Designing a minibinder against holo-[acyl-carrier-protein] synthase

The target is holo-[acyl-carrier-protein] synthase from the Terrabacteria group.

Target sequence: MNIGIDIVENKRLENSNIKFIEKILTKKEIEIMNKKVGRQKLEFLSGRFAAKEAIKKCLDINIDFNEIEILYDLNSKPTTFYKNYKFSISISHEKNYTVAVALLLK

Starting binder sequence: NDDDEADLSGFSEADLAAYNAGVKAALKVMQDGVREQYGISEDDNELFAENSPLYKMLKKMARKLAKQDVRLVKAGKSSFDKFFQ

A model of the two together, with the target as the first chain:
């Protein structure tokens, strides 16, 4: 079972500059995040960081975070775009931490 | 069971919140993965009944994963810490 987990402290992603954000998020993800307000922006960035790191742990490879794109469809189902891999993903936001888990499907 | 709490010595209230969130997230992802692999309906939850051998196995795996990562975060060895190296 190829599974990865990541936990990130939300505070460490506060006040992230655009150069940092561009290392984590794709252009589409940045457009989505920019439509959010206040804490929702922090949760979006923290969620994507944790989820992409969980995916990297699943594959046991060193790839750039912005090579992975995570979008939610109209039914709130996450879709991961990185080559032909498929994942089951869960992201949970707590007060101080964001937790993500990714399971490689095949 | 409270044996897992003994293994969590040194966790603050915030660490426990992260741990519990991690267990829940991992368990959900593992159950979803089992359903997908075997074509099991989302309405059919008897396979994951709390006393089932499968549920107990997945819960144990979820706890191990969450505990390991909380420990890395506490030690300053999280993925975020490594990202800036």
């Amino acid at each position: 079972m190829n599974i990865g987990i990541d936990i990130v402290e939300n505070k460490r992603l506060e006040n992230s500059n655009i150069k940092f954000i561009e290392k984590i998020l794709t252009k589409k993800e940045i457009e989505i995040m920019n439509k959010k307000v206040g804490r929702q922006k922090l949760e979006f960035l923290s969620g994507r960081f944790a989820a992409k790191e969980a995916i990297k742990k699943c594959l046991d490879i060193n790839i750039d975070f912005n090579e992975i794109e995570i979008l939610y469809d109209l039914n709130s189902k996450p879709t991961t775009f990185y080559k032909n891999y498929k994942f089951s993903i869960s992201i949970s936001h707590e007060k101080n931490y964001t937790v993500a888990v990714a399971l490689l499907l095949k | 069971n409270d044996d897992d709490e003994a293994d969590l010595s040194g966790f603050s209230e915030a660490d426990l919140a992260a741990y519990n969130a991690g267990v829940k997230a991992a368990l959900k992802v593992m159950q979803d993965g089992v359903r997908e692999q075997y074509g099991i309906s989302e309405d059919d939850n008897e396979l994951f009944a709390e006393n089932s051998p499968l549920y107990k196995m997945l819960k144990k795996m979820a706890r191990k994963l969450a505990k390991q990562d909380v420990r890395l975060v506490k030690a300053g060895k999280s993925s975020f810490d490594k990202f800036f190296q």

None of these binders has been made or assayed, so every structure and outcome here is a prediction.

Round 1. Ala17Lys and Ala25Arg, both in binder helix 2, together rank worse than the starting design. Ala17 only grazes target Glu94, while Ala25 rests against target Val101, and the mutant cannot be placed reliably on the target. A long, charged arginine may fit badly against that valine, but the two mutations are not tested separately. The starting design remains the current lead.

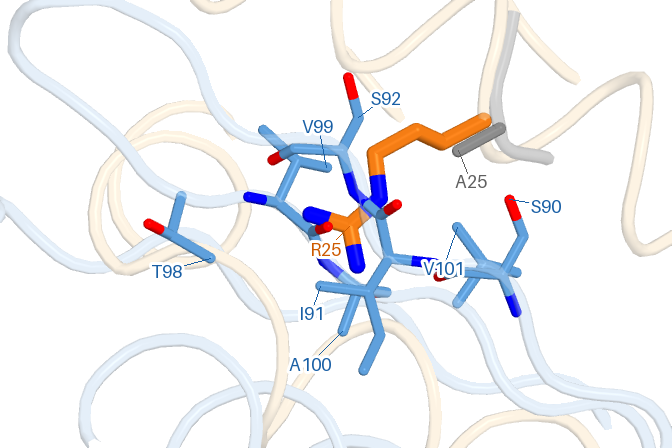
Ala25Arg overlaid on the starting pose near target Ser90, Val99 and Val101, with the old side chain gray, the new one orange and target residues blue. Each close-up shows one of several predicted models, with close polar atoms joined by dashes; the description keeps to bonds found in a majority of the models.

Round 2. Ala18Met in helix 2 and Leu65Met in helix 3 leave predicted binding about the same. Met18 keeps alanine's contact with target Tyr97, adds a backbone hydrogen bond to it and reaches target Ile7. Met65 covers target Ile3 and Ile5, as leucine does, along with Gly4, while binder Ala25 loses target Val101. The flexible methionines seem to be accommodated without net benefit, and neither is kept.

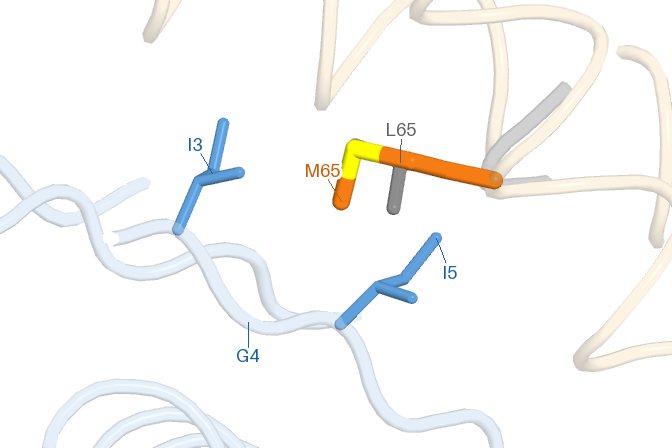
Leu65Met beside target Ile3, Gly4 and Ile5.

Round 3. Val29Thr in helix 2 is predicted to diminish binding sharply. Val29 sits on the target's strands among Ser88, Ile89, Ser90, Val101 and Leu103, whereas the mutant has no dependable bound structure. Threonine has nearly the same shape, so the likely cost is burying a hydroxyl in place of a methyl group. Valine stays.

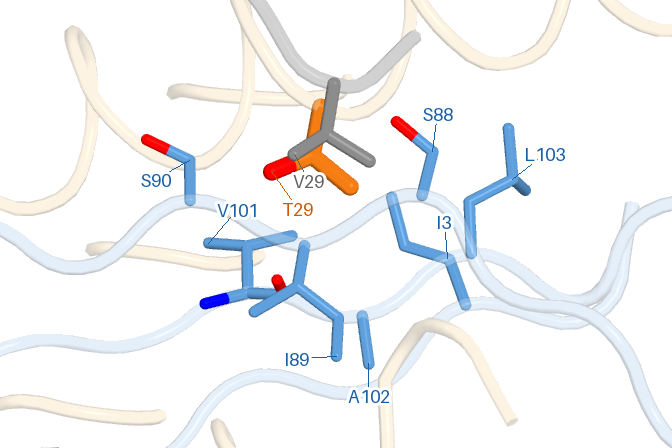
Val29Thr overlaid on the current lead's pose, among target Ser88, Ile89, Ser90, Val101 and Leu103.

Round 4. With Ser79Ile in helix 4, the design is a far poorer predicted binder. Ser79 hydrogen-bonds to target Asp6 and Glu53, and no convincing complex emerges with isoleucine. The mutation probably deprives those carboxylates of a partner while crowding them with a nonpolar group, and it is dropped.

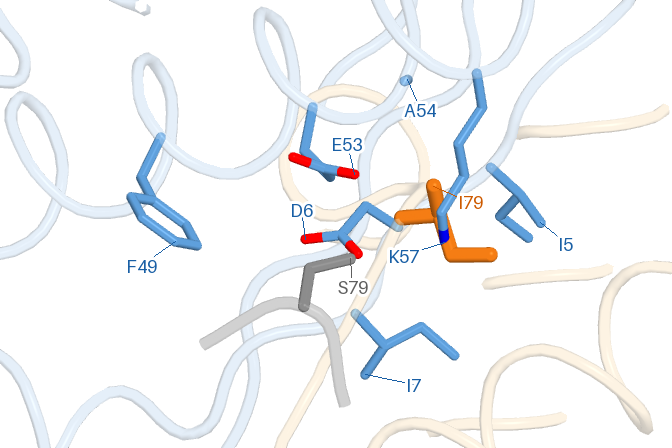
Ser79Ile superimposed on the current lead's pose, near target Asp6, Glu53 and Lys57.

Round 5. Ala18Trp ranks far worse than the current lead. The small alanine lies against target Tyr97, but with tryptophan the binder's placement becomes uncertain. A large, rigid ring may be unable to adapt to this site as methionine apparently can. Alanine is retained.

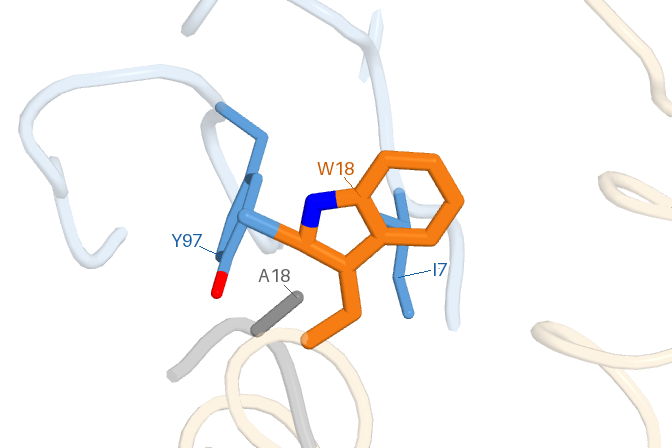
Ala18Trp with target Ile7 and Tyr97.

Round 6. Pairing Val29Met with Phe83Gln in helix 4 is predicted to diminish binding greatly. In the current lead, Val29 lies on the target's strands and Phe83 nestles among target Phe20, Lys23, Ile24, Phe49 and Phe65. The mutant finds no clear binding position. Crowding at position 29, a polar amide in a largely hydrophobic pocket, or both could be responsible, and neither mutation is kept.

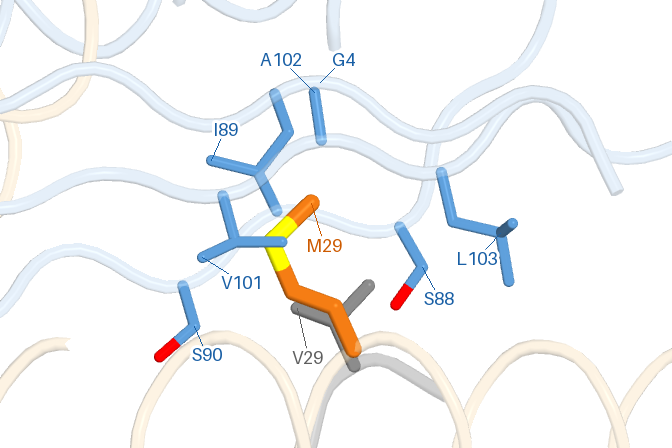
Val29Met overlaid on the current lead's pose, near target Ser88, Ser90, Val101 and Leu103.

Round 7. Ala18Ile gives a poorer predicted binder. Isoleucine keeps the contact with target Tyr97 and adds target Ile7, so the contacts alone do not explain the decline. One possibility is that a side chain branched at its beta carbon sits less comfortably in this helix. The current lead is unchanged.

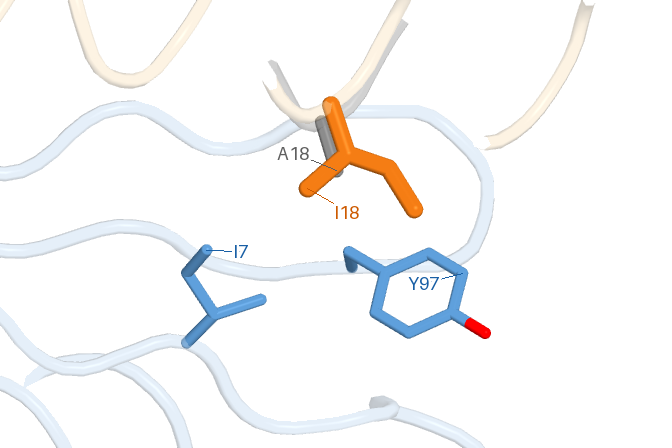
Ala18Ile beside target Ile7 and Tyr97.

Round 8. Asp32Glu in helix 2 is predicted to boost binding substantially. Aspartate scarcely reaches target Ser88, whereas glutamate lies against it and forms a hydrogen bond. Binder Val70 also gains contact with target Ile7. The extra methylene seems to bring the same charged group within reach of the serine. This design becomes the current lead.

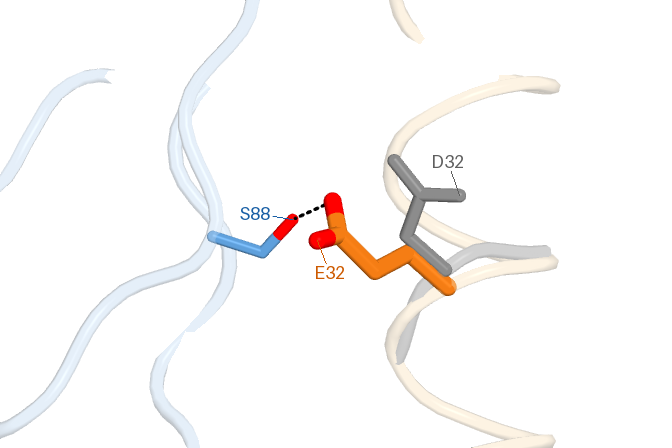
Asp32Glu beside target Ser88.

Round 9. Ala18Val ranks worse than the new lead. Like isoleucine, valine touches target Ile7 as well as Tyr97. Elsewhere, packing is lost between binder Ala14, Glu32 and Val70 and target Asn96, Ser88 and Ile7, respectively. This suggests that branching near the backbone shifts how the binder sits, and the mutation is discarded.

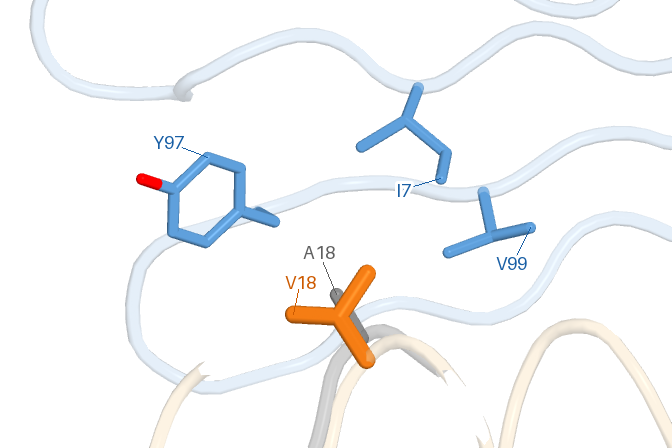
Ala18Val with target Ile7, Tyr97 and Val99.

Round 10. Met30Phe in helix 2 makes a much poorer predicted binder. Methionine contacts target Met1 and Ile3, but phenylalanine keeps only Ile3. Although binder Met61 picks up target Met1, binder Val73 loses target Tyr97 and binder Phe83 loses target Lys23. The stiff ring may disturb the wider fit, and Met30 stays.

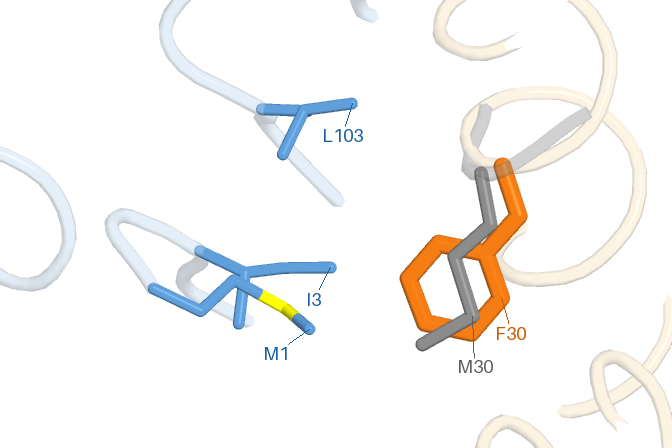
Met30Phe near target Met1, Ile3 and Leu103.

Round 11. Phe80Lys and Asp81Trp, neighbours in helix 4, together rank far worse. Phe80 packs among target Val8, Arg12, Leu13 and Phe49, and Asp81 forms a salt bridge with that same arginine. The mutant yields no trustworthy complex. It puts a charge at a hydrophobic position and removes the arginine's partner, either of which could account for the result. Both mutations are dropped.

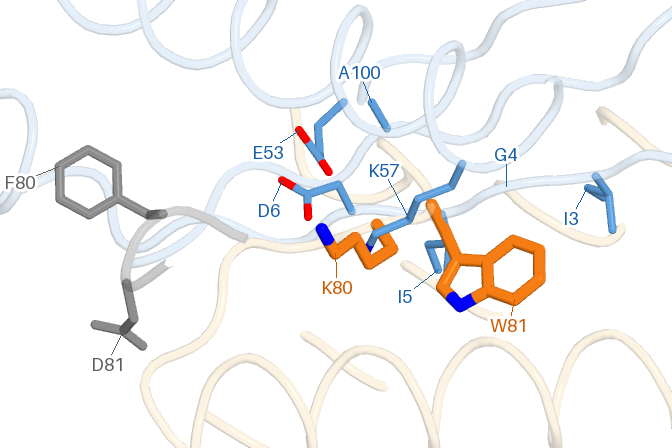
Phe80Lys and Asp81Trp overlaid on the current lead's pose, with target Ile5, Asp6, Glu53 and Lys57.

Round 12. Leu65Thr is predicted to diminish binding by a wide margin. Leucine spans target Ile3 and Ile5, while threonine reaches only Ile5, and binder Phe83 also loses target Ile24. Given the tolerance for methionine in round 2, this position seems to need a long nonpolar side chain. Leucine is retained.

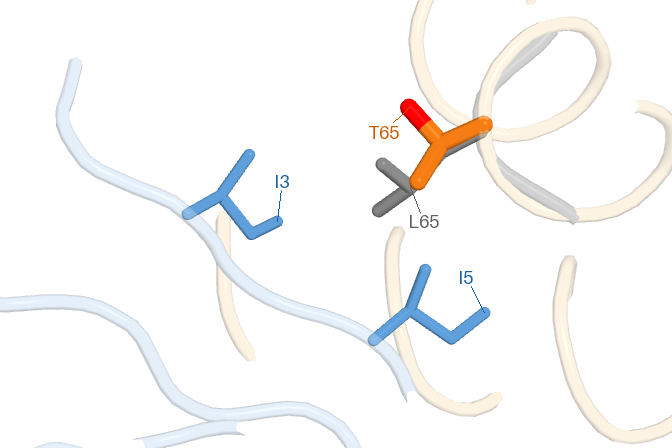
Leu65Thr beside target Ile3 and Ile5.

Round 13. Asp69Glu in helix 3 ranks better. Both residues touch target Ile5 and Ile7, hydrogen-bond to the Ile7 backbone and form a salt bridge with target Lys57. Glutamate also packs against target Asp6, whose like charge is close in either case. Binder Ala18 gains target Ile7 as binder Val70 loses it, and binder Phe83 loses target Lys23. The longer chain may simply fit this strand better, and it joins Glu32 in the current lead.

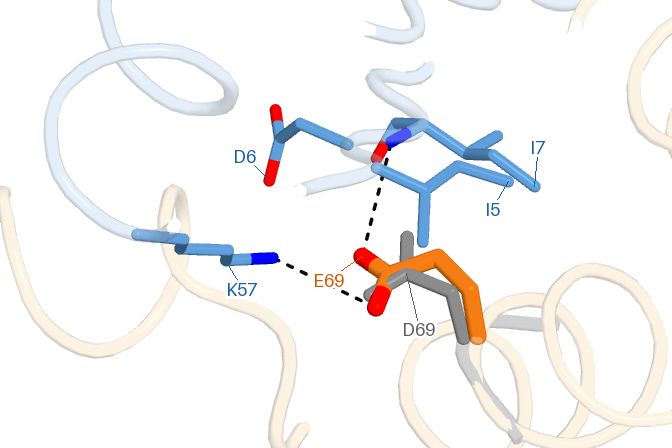
Asp69Glu with target Ile5, Asp6, Ile7 and Lys57.

Round 14. Leu47Pro in a binder loop and Phe84Leu in helix 4 produce a better predicted binder. Position 47 has no consistent target contact before or after. Leu84 keeps phenylalanine's contact with target Phe20, which binder Phe80 now reaches too. Leucine may make room for Phe80, or proline may stiffen the loop, but neither can be credited alone. Both are carried forward.

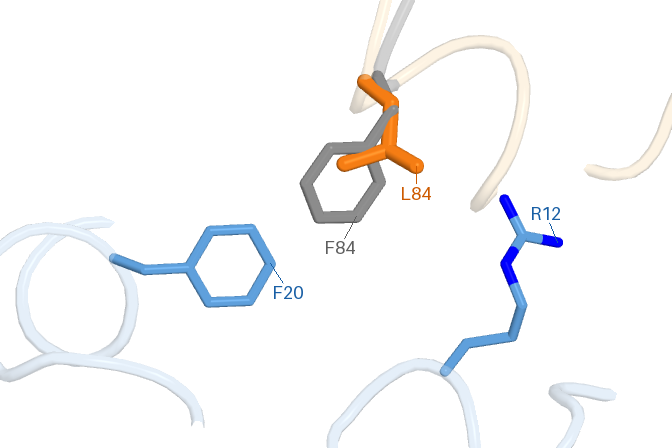
Phe84Leu near target Arg12 and Phe20.

Round 15. Glu69Gln ranks about level with the current lead. Glutamine preserves the packing against target Ile5, Asp6 and Ile7, trades the salt bridge with target Lys57 for a hydrogen bond, and removes the like charge near Asp6. Binder Asp15 and Ala17 gain contacts with target Tyr97 and Glu94, respectively, while binder Ala18 loses target Ile7. Lost attraction and relieved repulsion may cancel, suggesting that length matters more than charge here. Glutamate stays.

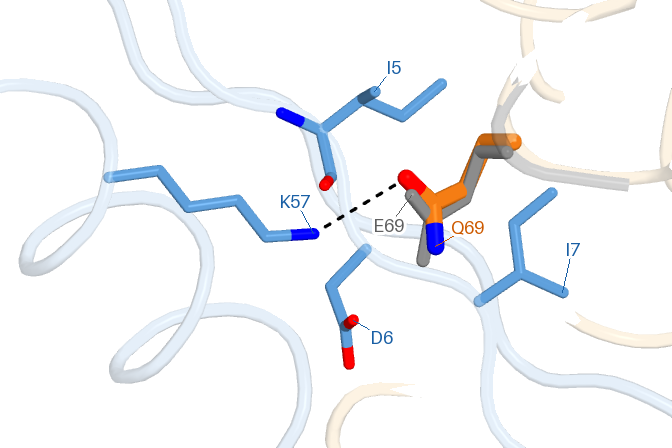
Glu69Gln with target Ile5, Asp6, Ile7 and Lys57.

Round 16. Ala6Leu in helix 1 and Ser78Gly in a loop are together predicted to diminish binding. Position 6 makes no lasting target contact either way, and glycine gives up serine's faint touch on target Ile7. Binder Glu69 gains a hydrogen bond to that residue's backbone, but binder Ala14 and Val73 lose target Tyr97, and binder Ser79 loses its hydrogen bond to target Glu53. Glycine might loosen the loop beside Ser79, though its effect is not isolated. Neither mutation is kept.

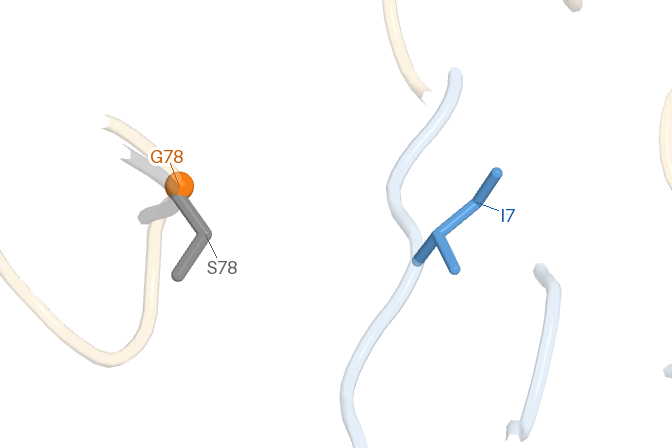
Ser78Gly near target Ile7.

The best design overall comes from round 14. It carries Asp32Glu, Leu47Pro, Asp69Glu and Phe84Leu, ranks far better than the start and has a confidently predicted interface.

Final binder sequence: NDDDEADLSGFSEADLAAYNAGVKAALKVMQEGVREQYGISEDDNEPFAENSPLYKMLKKMARKLAKQEVRLVKAGKSSFDKFLQ

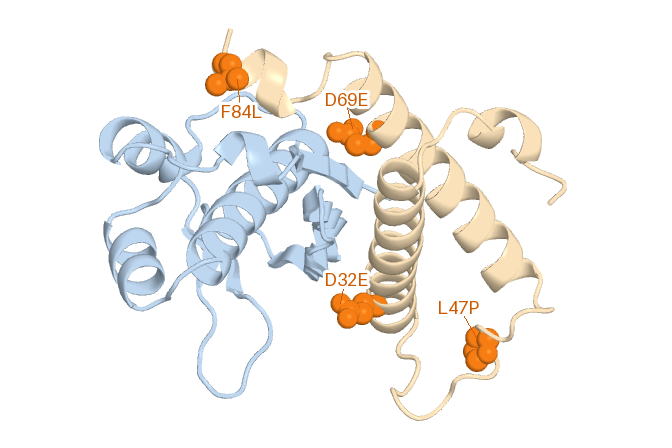
The whole final complex, with the target pale blue, the binder pale orange and side chains that differ from the start as orange spheres.

Against this target, the predictions favor closely fitted nonpolar side chains along the strands: valine at binder position 29, flexible methionine at 30, and leucine or possibly methionine at 65. Alanine suits position 18, where methionine appears tolerated, and probably position 25. In helix 4, the modelled interface rests on Phe80 and Phe83 filling the hydrophobic patch around target Phe20 and Phe49, with binder Leu84 alongside.

The favored polar residues are those that reach their partners. These are binder Glu32 for target Ser88, glutamate or glutamine at 69 for target Lys57, a small hydroxyl at 79 for target Asp6 and Glu53, and probably binder Asp81 for target Arg12. The predictions argue against threonine at binder positions 29 and 65, bulky rings at 18 and 30, beta-branched residues at 18, and a larger nonpolar group at 79.